The starting design was a nanobody (VHH) modelled against a PqqD family protein from the Terrabacteria group, lying across a largely hydrophobic set of the target's strands. All structures and binding effects described here were computed, and none was measured.

Target sequence, possibly a single domain: MSAPFLAAELDGEVVLLDVAKARLIHLDSAARRVWEACEGRTTAEMTATLGGPEQHLAESLRSLADAGVLWEEDGRWRRASLRWVGPR

Starting nanobody: QVQLQESGGGLVQAGGSLRLSCAASGRERWRDVWGWFRQAPGTEREFVAAIFEEASFHYYADSVKGRFTISIDKAKNTVYLQMNSLKPEDTAVYYCAALHYNENQANHEYWGQGTQVTVSS

Backbone model:
């Protein structure tokens, strides 16, 4: 499965190019932490790992899911694959 | 407060060239991530080219690779798309998009209003 996003790191944040949907997506530091931690976990497991209110985490996960960079499968989060470009 | 304005579109014969410009407001801090996109009537918007300047990376859709070149003039906050060897299938409204760093709004790509490119045979 090819990566749907090209990713670059800028100032500790991540910028994604979604070639298929013609979008530029910015993950600030908080969104990046959520995205990096989500693979294979339930929202409750992520709350235990990252801390903070579960409702705030759930809202962040939904925003990222709406952007298409992650999705939920059988109660567990999956994240989109990235192709990193340029110097990291 | 944040504005992107495209220019440089027009009517050109197949095989010809155009250069599109996208000027950003000069008072805002812009991330050095810019893209060009296009949409023909009755189709979905498609990606054309992007520049990730801090990563020294330029990326092009397969359909335009070798014919189009994206570049930036940081002093003018302006990104360009040089389009050579134009084909009728390049006919579309062309949009630029950019990330605005000083706005604390996640997933905040800003879009211009578009410029029409028409390539006649």
């Amino acid at each position: 499965m090819s990566a749907p996003f090209l990713a670059a790191e800028l100032d500790g944040e991540v910028v994604l190019l979604d070639v298929a949907k013609a979008r530029l997506i910015h993950l600030d530091s908080a969104a990046r932490r959520v995205w990096e931690a989500c693979e294979g976990r339930t929202t409750a497991e992520m709350t235990a790992t990252l801390g903070g209110p579960e409702q705030h985490l759930a809202e962040s996960l939904r925003s990222l899911a709406d952007a298409g960079v992650l999705w939920e499968e059988d109660g567990r989060w999956r994240r989109a694959s990235l192709r990193w470009v340029g110097p990291r | 407060q944040v504005q992107l304005q495209e220019s440089g579109g027009g009517l050109v014969q197949a095989g010809g060239s155009l250069r599109l410009s996208c000027a950003a407001s000069g008072r805002e801090r812009w991330r050095d991530v810019w893209g060009w996109f296009r949409q023909a009537p009755g189709t979905e918007r498609e990606f054309v080219a992007a520049i990730f300047e801090e990563a020294s990376f330029h990326y092009y859709a397969d359909s335009v690779k070798g014919r189009f070149t994206i570049s930036i003039d940081k002093a003018k906050n302006t990104v360009y798309l040089q389009m050579n060897s134009l084909k009728p299938e390049d006919t579309a409204v062309y949009y630029c998009a950019a990330l605005h760093y000083n706005e604390n709004q996640a997933n905040h790509e800003y879009w211009g209003q578009g410029t029409q490119v028409t390539v006649s045979s």

Residues are numbered sequentially along each chain, without an antibody numbering scheme. In the binder's CDR1, R29 and R31 formed salt bridges with target D11 and E13, and V33 lay against target V15 and L24. The CDR2 aromatics F52, F57 and Y59 covered target L6, A8, L17, V19 and V85, while framework F37, R45 and F47 met target L17, V19 and A22. From CDR3, L99 rested on target V15 and H26, and E109 hydrogen-bonded to the backbone of target L24.

Each trial mutated the baseline, the best design up to that point, and only improvements were carried forward.

In comparison to the baseline, the binder carrying G35R in CDR1 showed a loss of predicted affinity. The glycine had only grazed target L24. The variant could not be placed reliably on the target, but a long, charged side chain may have been hard to accommodate beside that leucine.

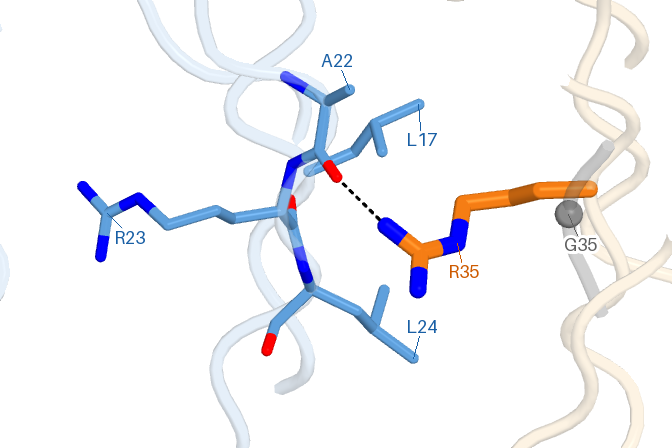
G35R near target L17, A22, R23 and L24, with the old side chain in gray, the new one in orange and target residues in blue. Throughout, dashed lines are the polar contacts of just the one model drawn; the description keeps to bonds found in a majority of the models.

Predicted binding after L99M in CDR3 was about on par with the baseline, so leucine stayed. It had lain against target V15 and H26. Methionine is similarly sized and hydrophobic and could plausibly have done the same job, although its placement was uncertain.

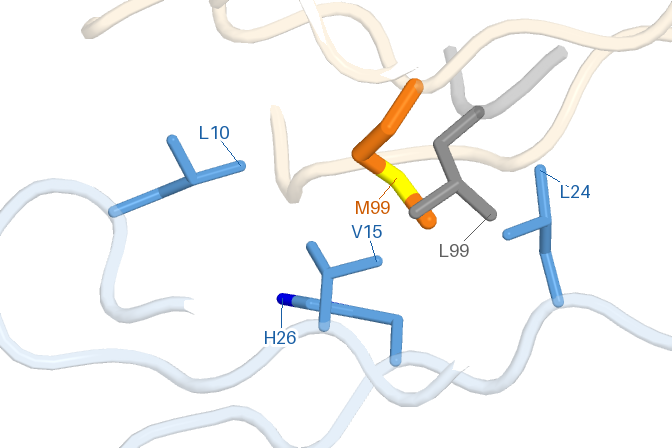
L99M with target L10, V15, L24 and H26.

Once F57S and Y59F were introduced in CDR2, the modelled interaction weakened. Binder F57 had covered target V85, and Y59 had covered target L6 and V19. The pair removed a ring from one site and a hydroxyl from the other. Losing the ring seemed the likelier cost, but the mutations were not separated and gave no dependable structure.

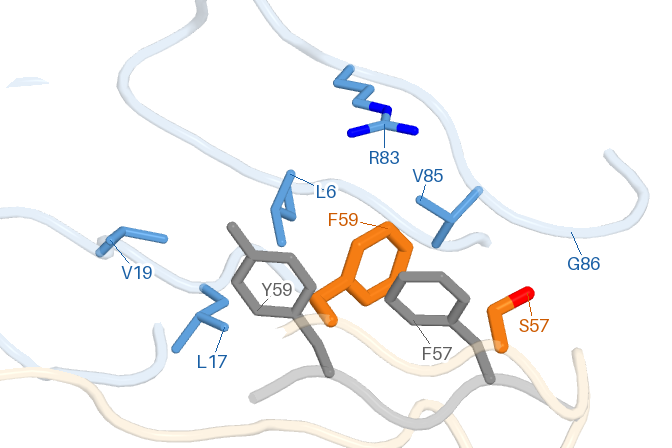
F57S and Y59F with target L6, L17, V19, R83 and V85.

With V33T in CDR1 and Q105G in CDR3, predicted affinity increased, and the pair entered the baseline. Threonine, close to valine in shape, kept the contacts with target V15 and L24. The glutamine had made no lasting contact, whereas glycine brushed target H26, L27, D28 and A31, perhaps letting the loop settle closer. Binder R31 lost a hydrogen bond to the backbone of target L10. Neither mutation could be credited alone.

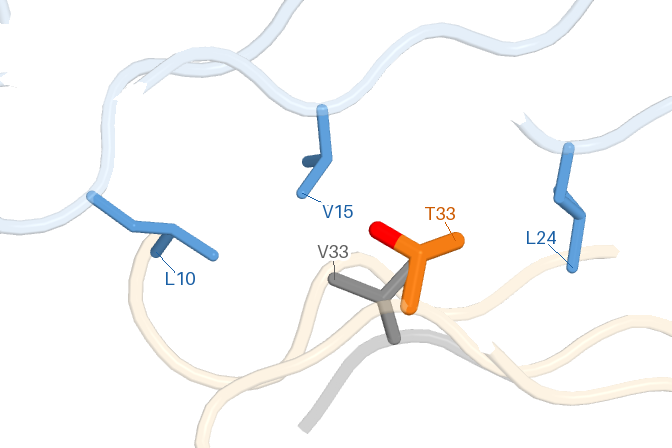
V33T with target L10, V15 and L24.

Versus the baseline, R31A in CDR1 with E54G in CDR2 was predicted to bind worse. Binder R31 was then only skimming target L10 and D11, while E54 lay against L10, close to the like charge of D11. Any relief of that repulsion was perhaps outweighed by stripping both side chains from around L10, though the variant's position was unresolved.

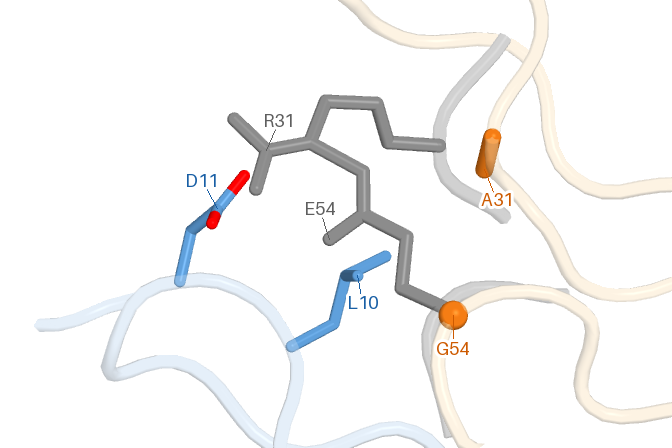
R31A and E54G with target L10 and D11.

The binder carrying T33I and G35W in CDR1 showed lower computed affinity than the baseline. Binder T33 had sat against target V15 and L24, with G35 at the fringe of L24. Both mutations added bulk beside the same leucine. No trustworthy complex emerged, but crowding would fit both this result and the earlier arginine at position 35.

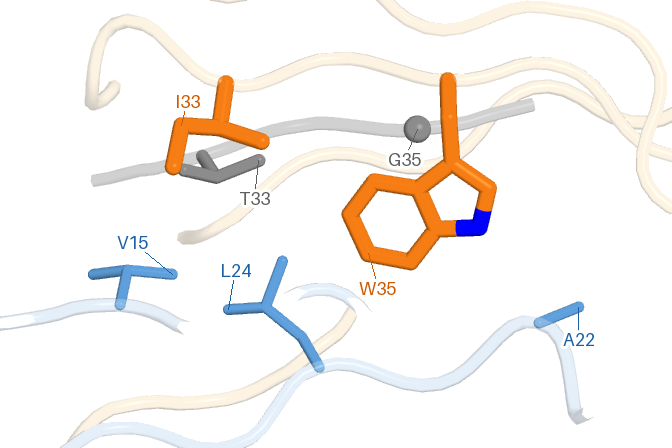
T33I and G35W with target V15, A22 and L24.

Modelled binding after R31Y in CDR1 and A55Y in CDR2 was worse than the baseline's. The old contacts were faint: binder R31 with target L10 and D11, and binder A55 with target A8, G86 and P87. The tyrosines could not be located with confidence, and the contacts did not explain the drop.

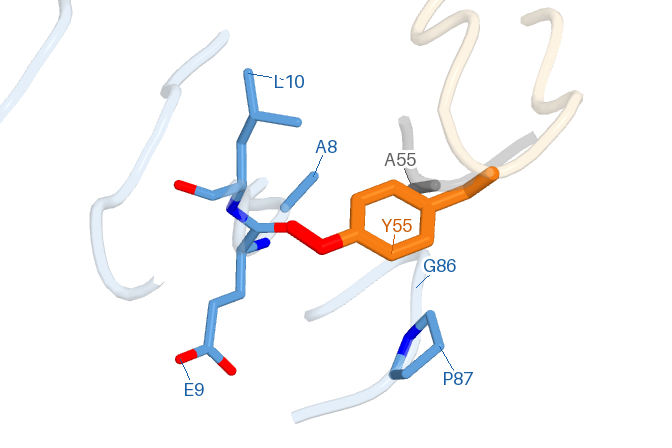
A55Y with target A8, E9, L10, G86 and P87.

Once L99Y and E103Q were introduced in CDR3, the predicted interaction weakened sharply. Binder L99 had been nestled among target V15, L24, I25 and H26, while E103 had no consistent partner. That made the larger, more polar tyrosine the main suspect, although the pair gave no reliable binding geometry to confirm it.

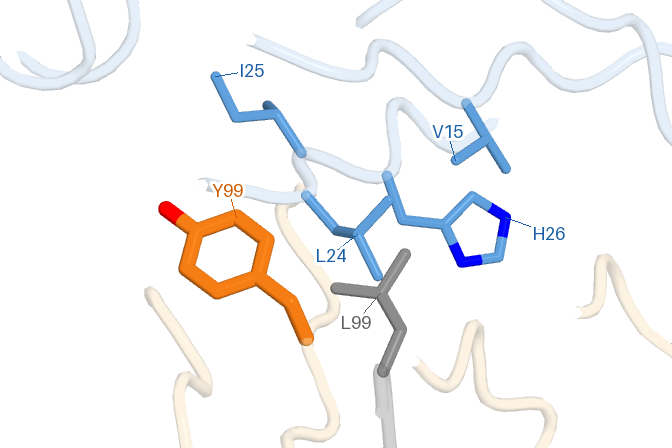
L99Y with target V15, L24, I25 and H26.

With F52M in CDR2 and G105E in CDR3, expected affinity decreased. The ring of binder F52 had rested on target A8 and V15, and G105 had passed close to target D28. Methionine gave up a flat hydrophobic face, and glutamate may have brought a negative charge near that aspartate. With the variant's placement in doubt, either could have been responsible.

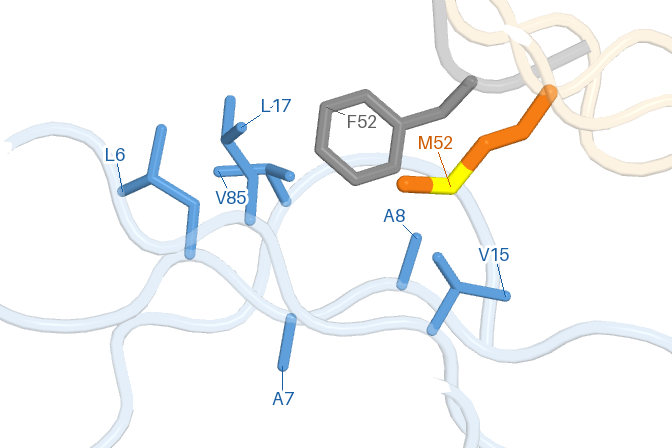
F52M with target L6, A7, A8, V15, L17 and V85.

Versus the baseline, T33D in CDR1 with N107Q in CDR3 was predicted to bind far worse, and no clear binding mode was found. Aspartate put a charge where threonine had met the nonpolar target V15 and L24, a probable penalty. Binder N107 had lain against target H26, hydrogen-bonding to it through both backbone and side chain, and the longer glutamine may have disturbed that fit.

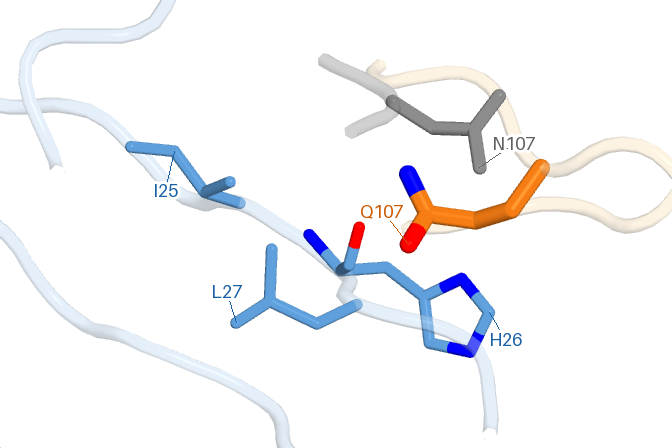
N107Q laid onto the earlier design's pose, with target I25, H26 and L27.

The binder carrying N107G alone showed a gain in predicted affinity and became the baseline. Glycine gave up the side-chain contacts with target H26 but kept the backbone-to-backbone hydrogen bond, and the backbone of binder G105 gained a hydrogen bond to target D28. This suggested that a close main-chain fit along the target's strand mattered more here than the side chain did.

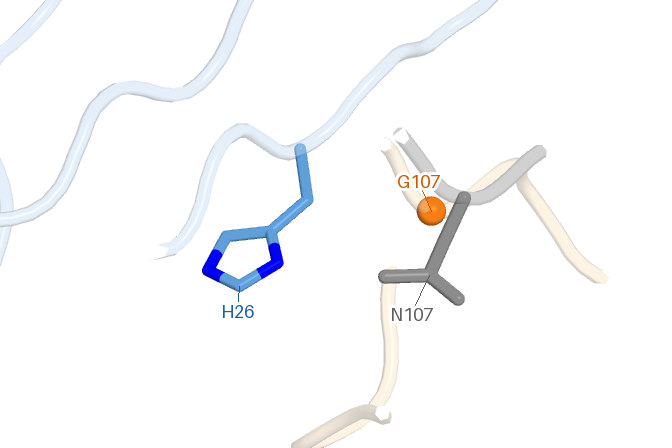
N107G with target H26.

Computed binding after F57Y in CDR2 and A106V in CDR3 was better than the baseline's, and both were kept. Tyrosine stayed on target V85 and added a hydrogen bond to target R83. Binder A106 had made a backbone hydrogen bond to target S63, whereas valine fitted against target L27, S63 and L64, covering nonpolar surface where strand meets helix. Either could have helped.

Elsewhere, binder E109 gained a salt bridge with target R23, and binder F37 reached target L17. Binder R31 lost contact with target L10, and binder R45 lost a hydrogen bond to the backbone of target A22.

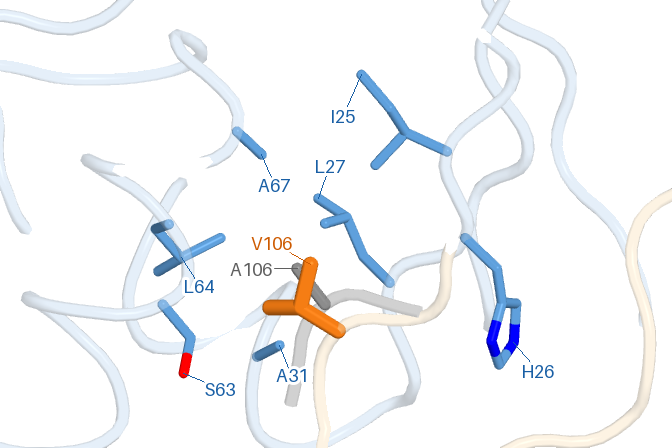
A106V with target I25, L27, A31, S63, L64 and A67.

Once F52S was introduced in CDR2, the modelled interaction became much weaker. The phenylalanine had by then been touching target L6, A8, V15, L17 and V85. The variant had no convincing placement, but a small polar serine would presumably have left that hydrophobic patch uncovered. As a single mutation, it tied the loss directly to position 52.

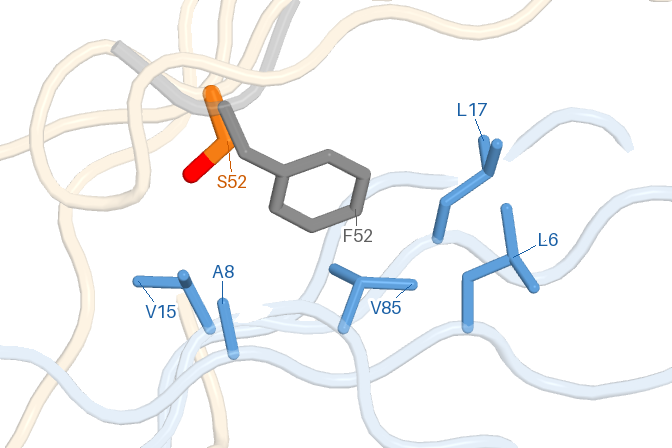
F52S laid onto the earlier design's pose, with target L6, A8, V15, L17 and V85.

With Y101P and H108Y in CDR3, predicted affinity increased, and both joined the baseline. Position 101 made no sustained contact before or after. Binder H108 had touched only target A67, whereas tyrosine spread across target R23, I25 and A67 and hydrogen-bonded to the A67 backbone. That broader fit was the visible explanation, though proline may also have helped by stiffening the loop. Binder Y57 picked up target L6, while binder R31 and F37 lost target H26 and L17, respectively.

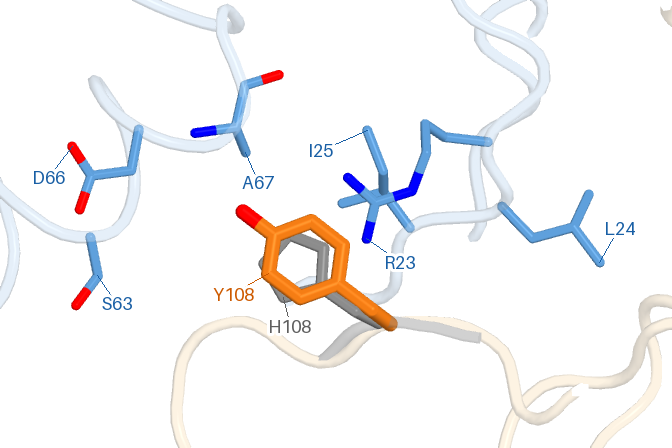
H108Y with target R23, I25, S63, D66 and A67.

Versus the baseline, L99A with G105S in CDR3 was expected to bind far worse. Alanine was probably too short to fill the leucine's place among target V15, L24, I25 and H26. Serine added a side chain where the glycine's backbone had been hydrogen-bonded to target D28, possibly straining the loop. The modelled complex was too uncertain to distinguish these effects.

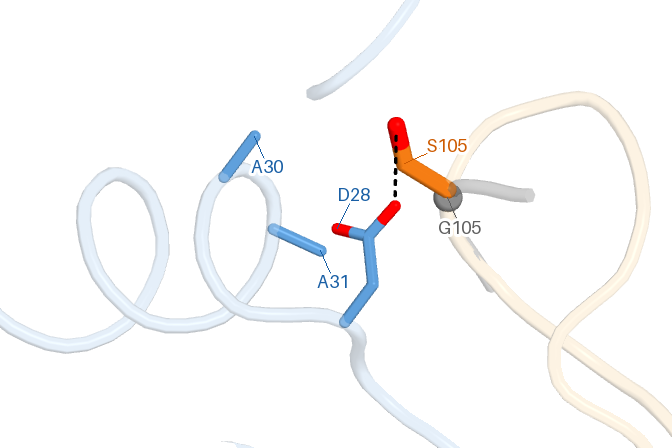
G105S with target D28, A30 and A31.

The binder carrying Y59A in CDR2 and L99F in CDR3 showed a large loss of predicted affinity. Alanine only grazed target L6 and L17, where tyrosine had covered L6 and V19. Phenylalanine kept target V15 and H26 but lost L24 and I25, suggesting that a ring fitted this site less well than leucine. Binder F37, F52 and Y57 also shed hydrophobic contacts, and binder E54 came near the like charge of target D11. The few gains, including a hydrogen bond from binder N104 to target S63, apparently did not compensate.

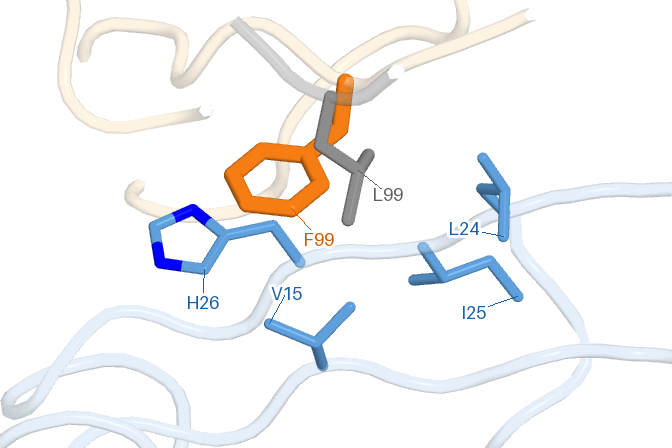
L99F with target V15, L24, I25 and H26.

Predicted binding after E109K in CDR3 was far worse than the baseline's. The glutamate had lain along target R23 and L24, forming a salt bridge with the former and hydrogen bonds with the backbone of the latter. Lysine held none of these contacts, probably because the arginine repelled it. Binder D32, F37 and Y57 also lost their contacts with target L10, L24 and L6, respectively.

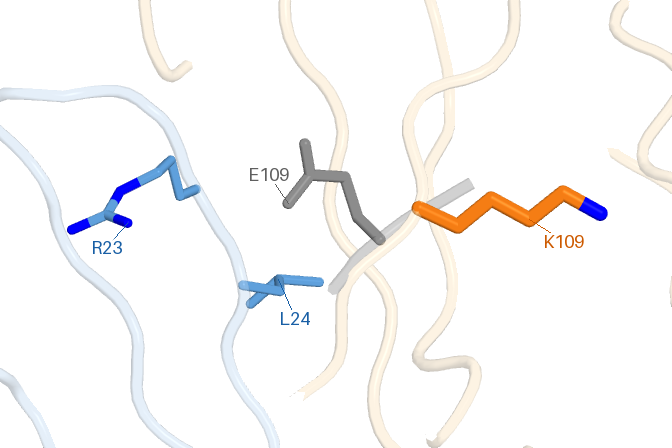
E109K with target R23 and L24.

Once R31I was introduced in CDR1, the computed interaction weakened greatly. In this baseline, the arginine formed a salt bridge with target E13. Isoleucine instead lay against target L10 and H26, and binder D32, T33 and F52 lost target L10, L24 and L6, respectively. Despite some new nonpolar contacts elsewhere, hydrophobic bulk seemed a poor substitute for the charge. Both earlier pairs that removed R31 had also fared worse, though the salt bridge was absent from their baseline.

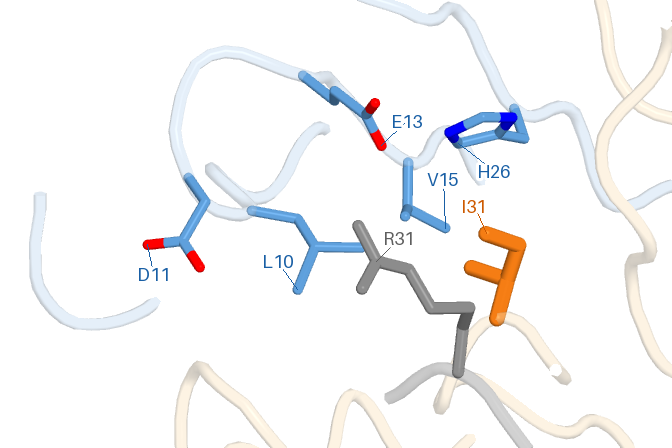
R31I with target L10, D11, E13, V15 and H26.

The best design overall carried V33T, F57Y, Y101P, Q105G, A106V, N107G and H108Y. It was predicted to bind far better than the start, with a confidently modelled interface.

Final nanobody: QVQLQESGGGLVQAGGSLRLSCAASGRERWRDTWGWFRQAPGTEREFVAAIFEEASYHYYADSVKGRFTISIDKAKNTVYLQMNSLKPEDTAVYYCAALHPNENGVGYEYWGQGTQVTVSS

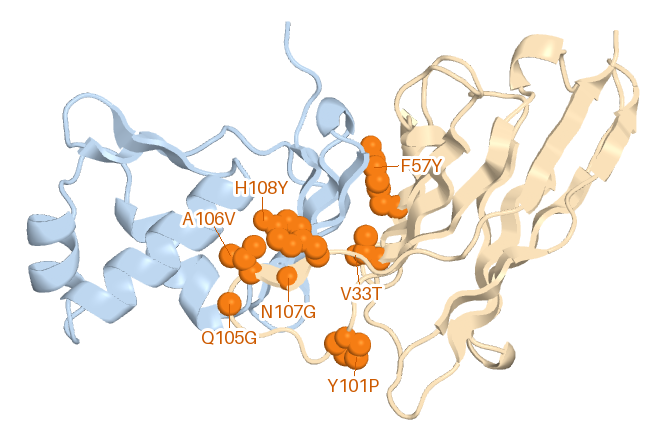
The whole final complex, with the target in pale blue, the binder in pale orange and side chains that differ from the start as orange spheres.

Taken together, the predictions favored aromatic cover for the target's hydrophobic strands. Binder F52 lay over target L6, A8, V15 and V85, supported by Y57, Y59 and framework F37 and F47. Position 99 appeared to need a medium-sized hydrophobe, leucine or possibly methionine, against target V15 and L24 to H26. Beside target L24, threonine at 33 and glycine at 35 kept the binder's surface low.

They also favored a CDR3 running closely along target R23 to D28. Glycines at binder positions 105 and 107 supplied backbone hydrogen bonds, while valine at 106 and tyrosine at 108 reached the target helix around S63 to A67. Complementary charges completed the interface, with binder E109 facing target R23 and binder R31 facing target E13.

The clearest things to avoid, each isolated by a single mutation, were serine at 52, lysine at 109, isoleucine at 31 and arginine at 35. With less certainty, because they came in pairs, the predictions also disfavored a charge at 33, small residues at 57 or 59, alanine or aromatics at 99, and replacing the glycine at 105.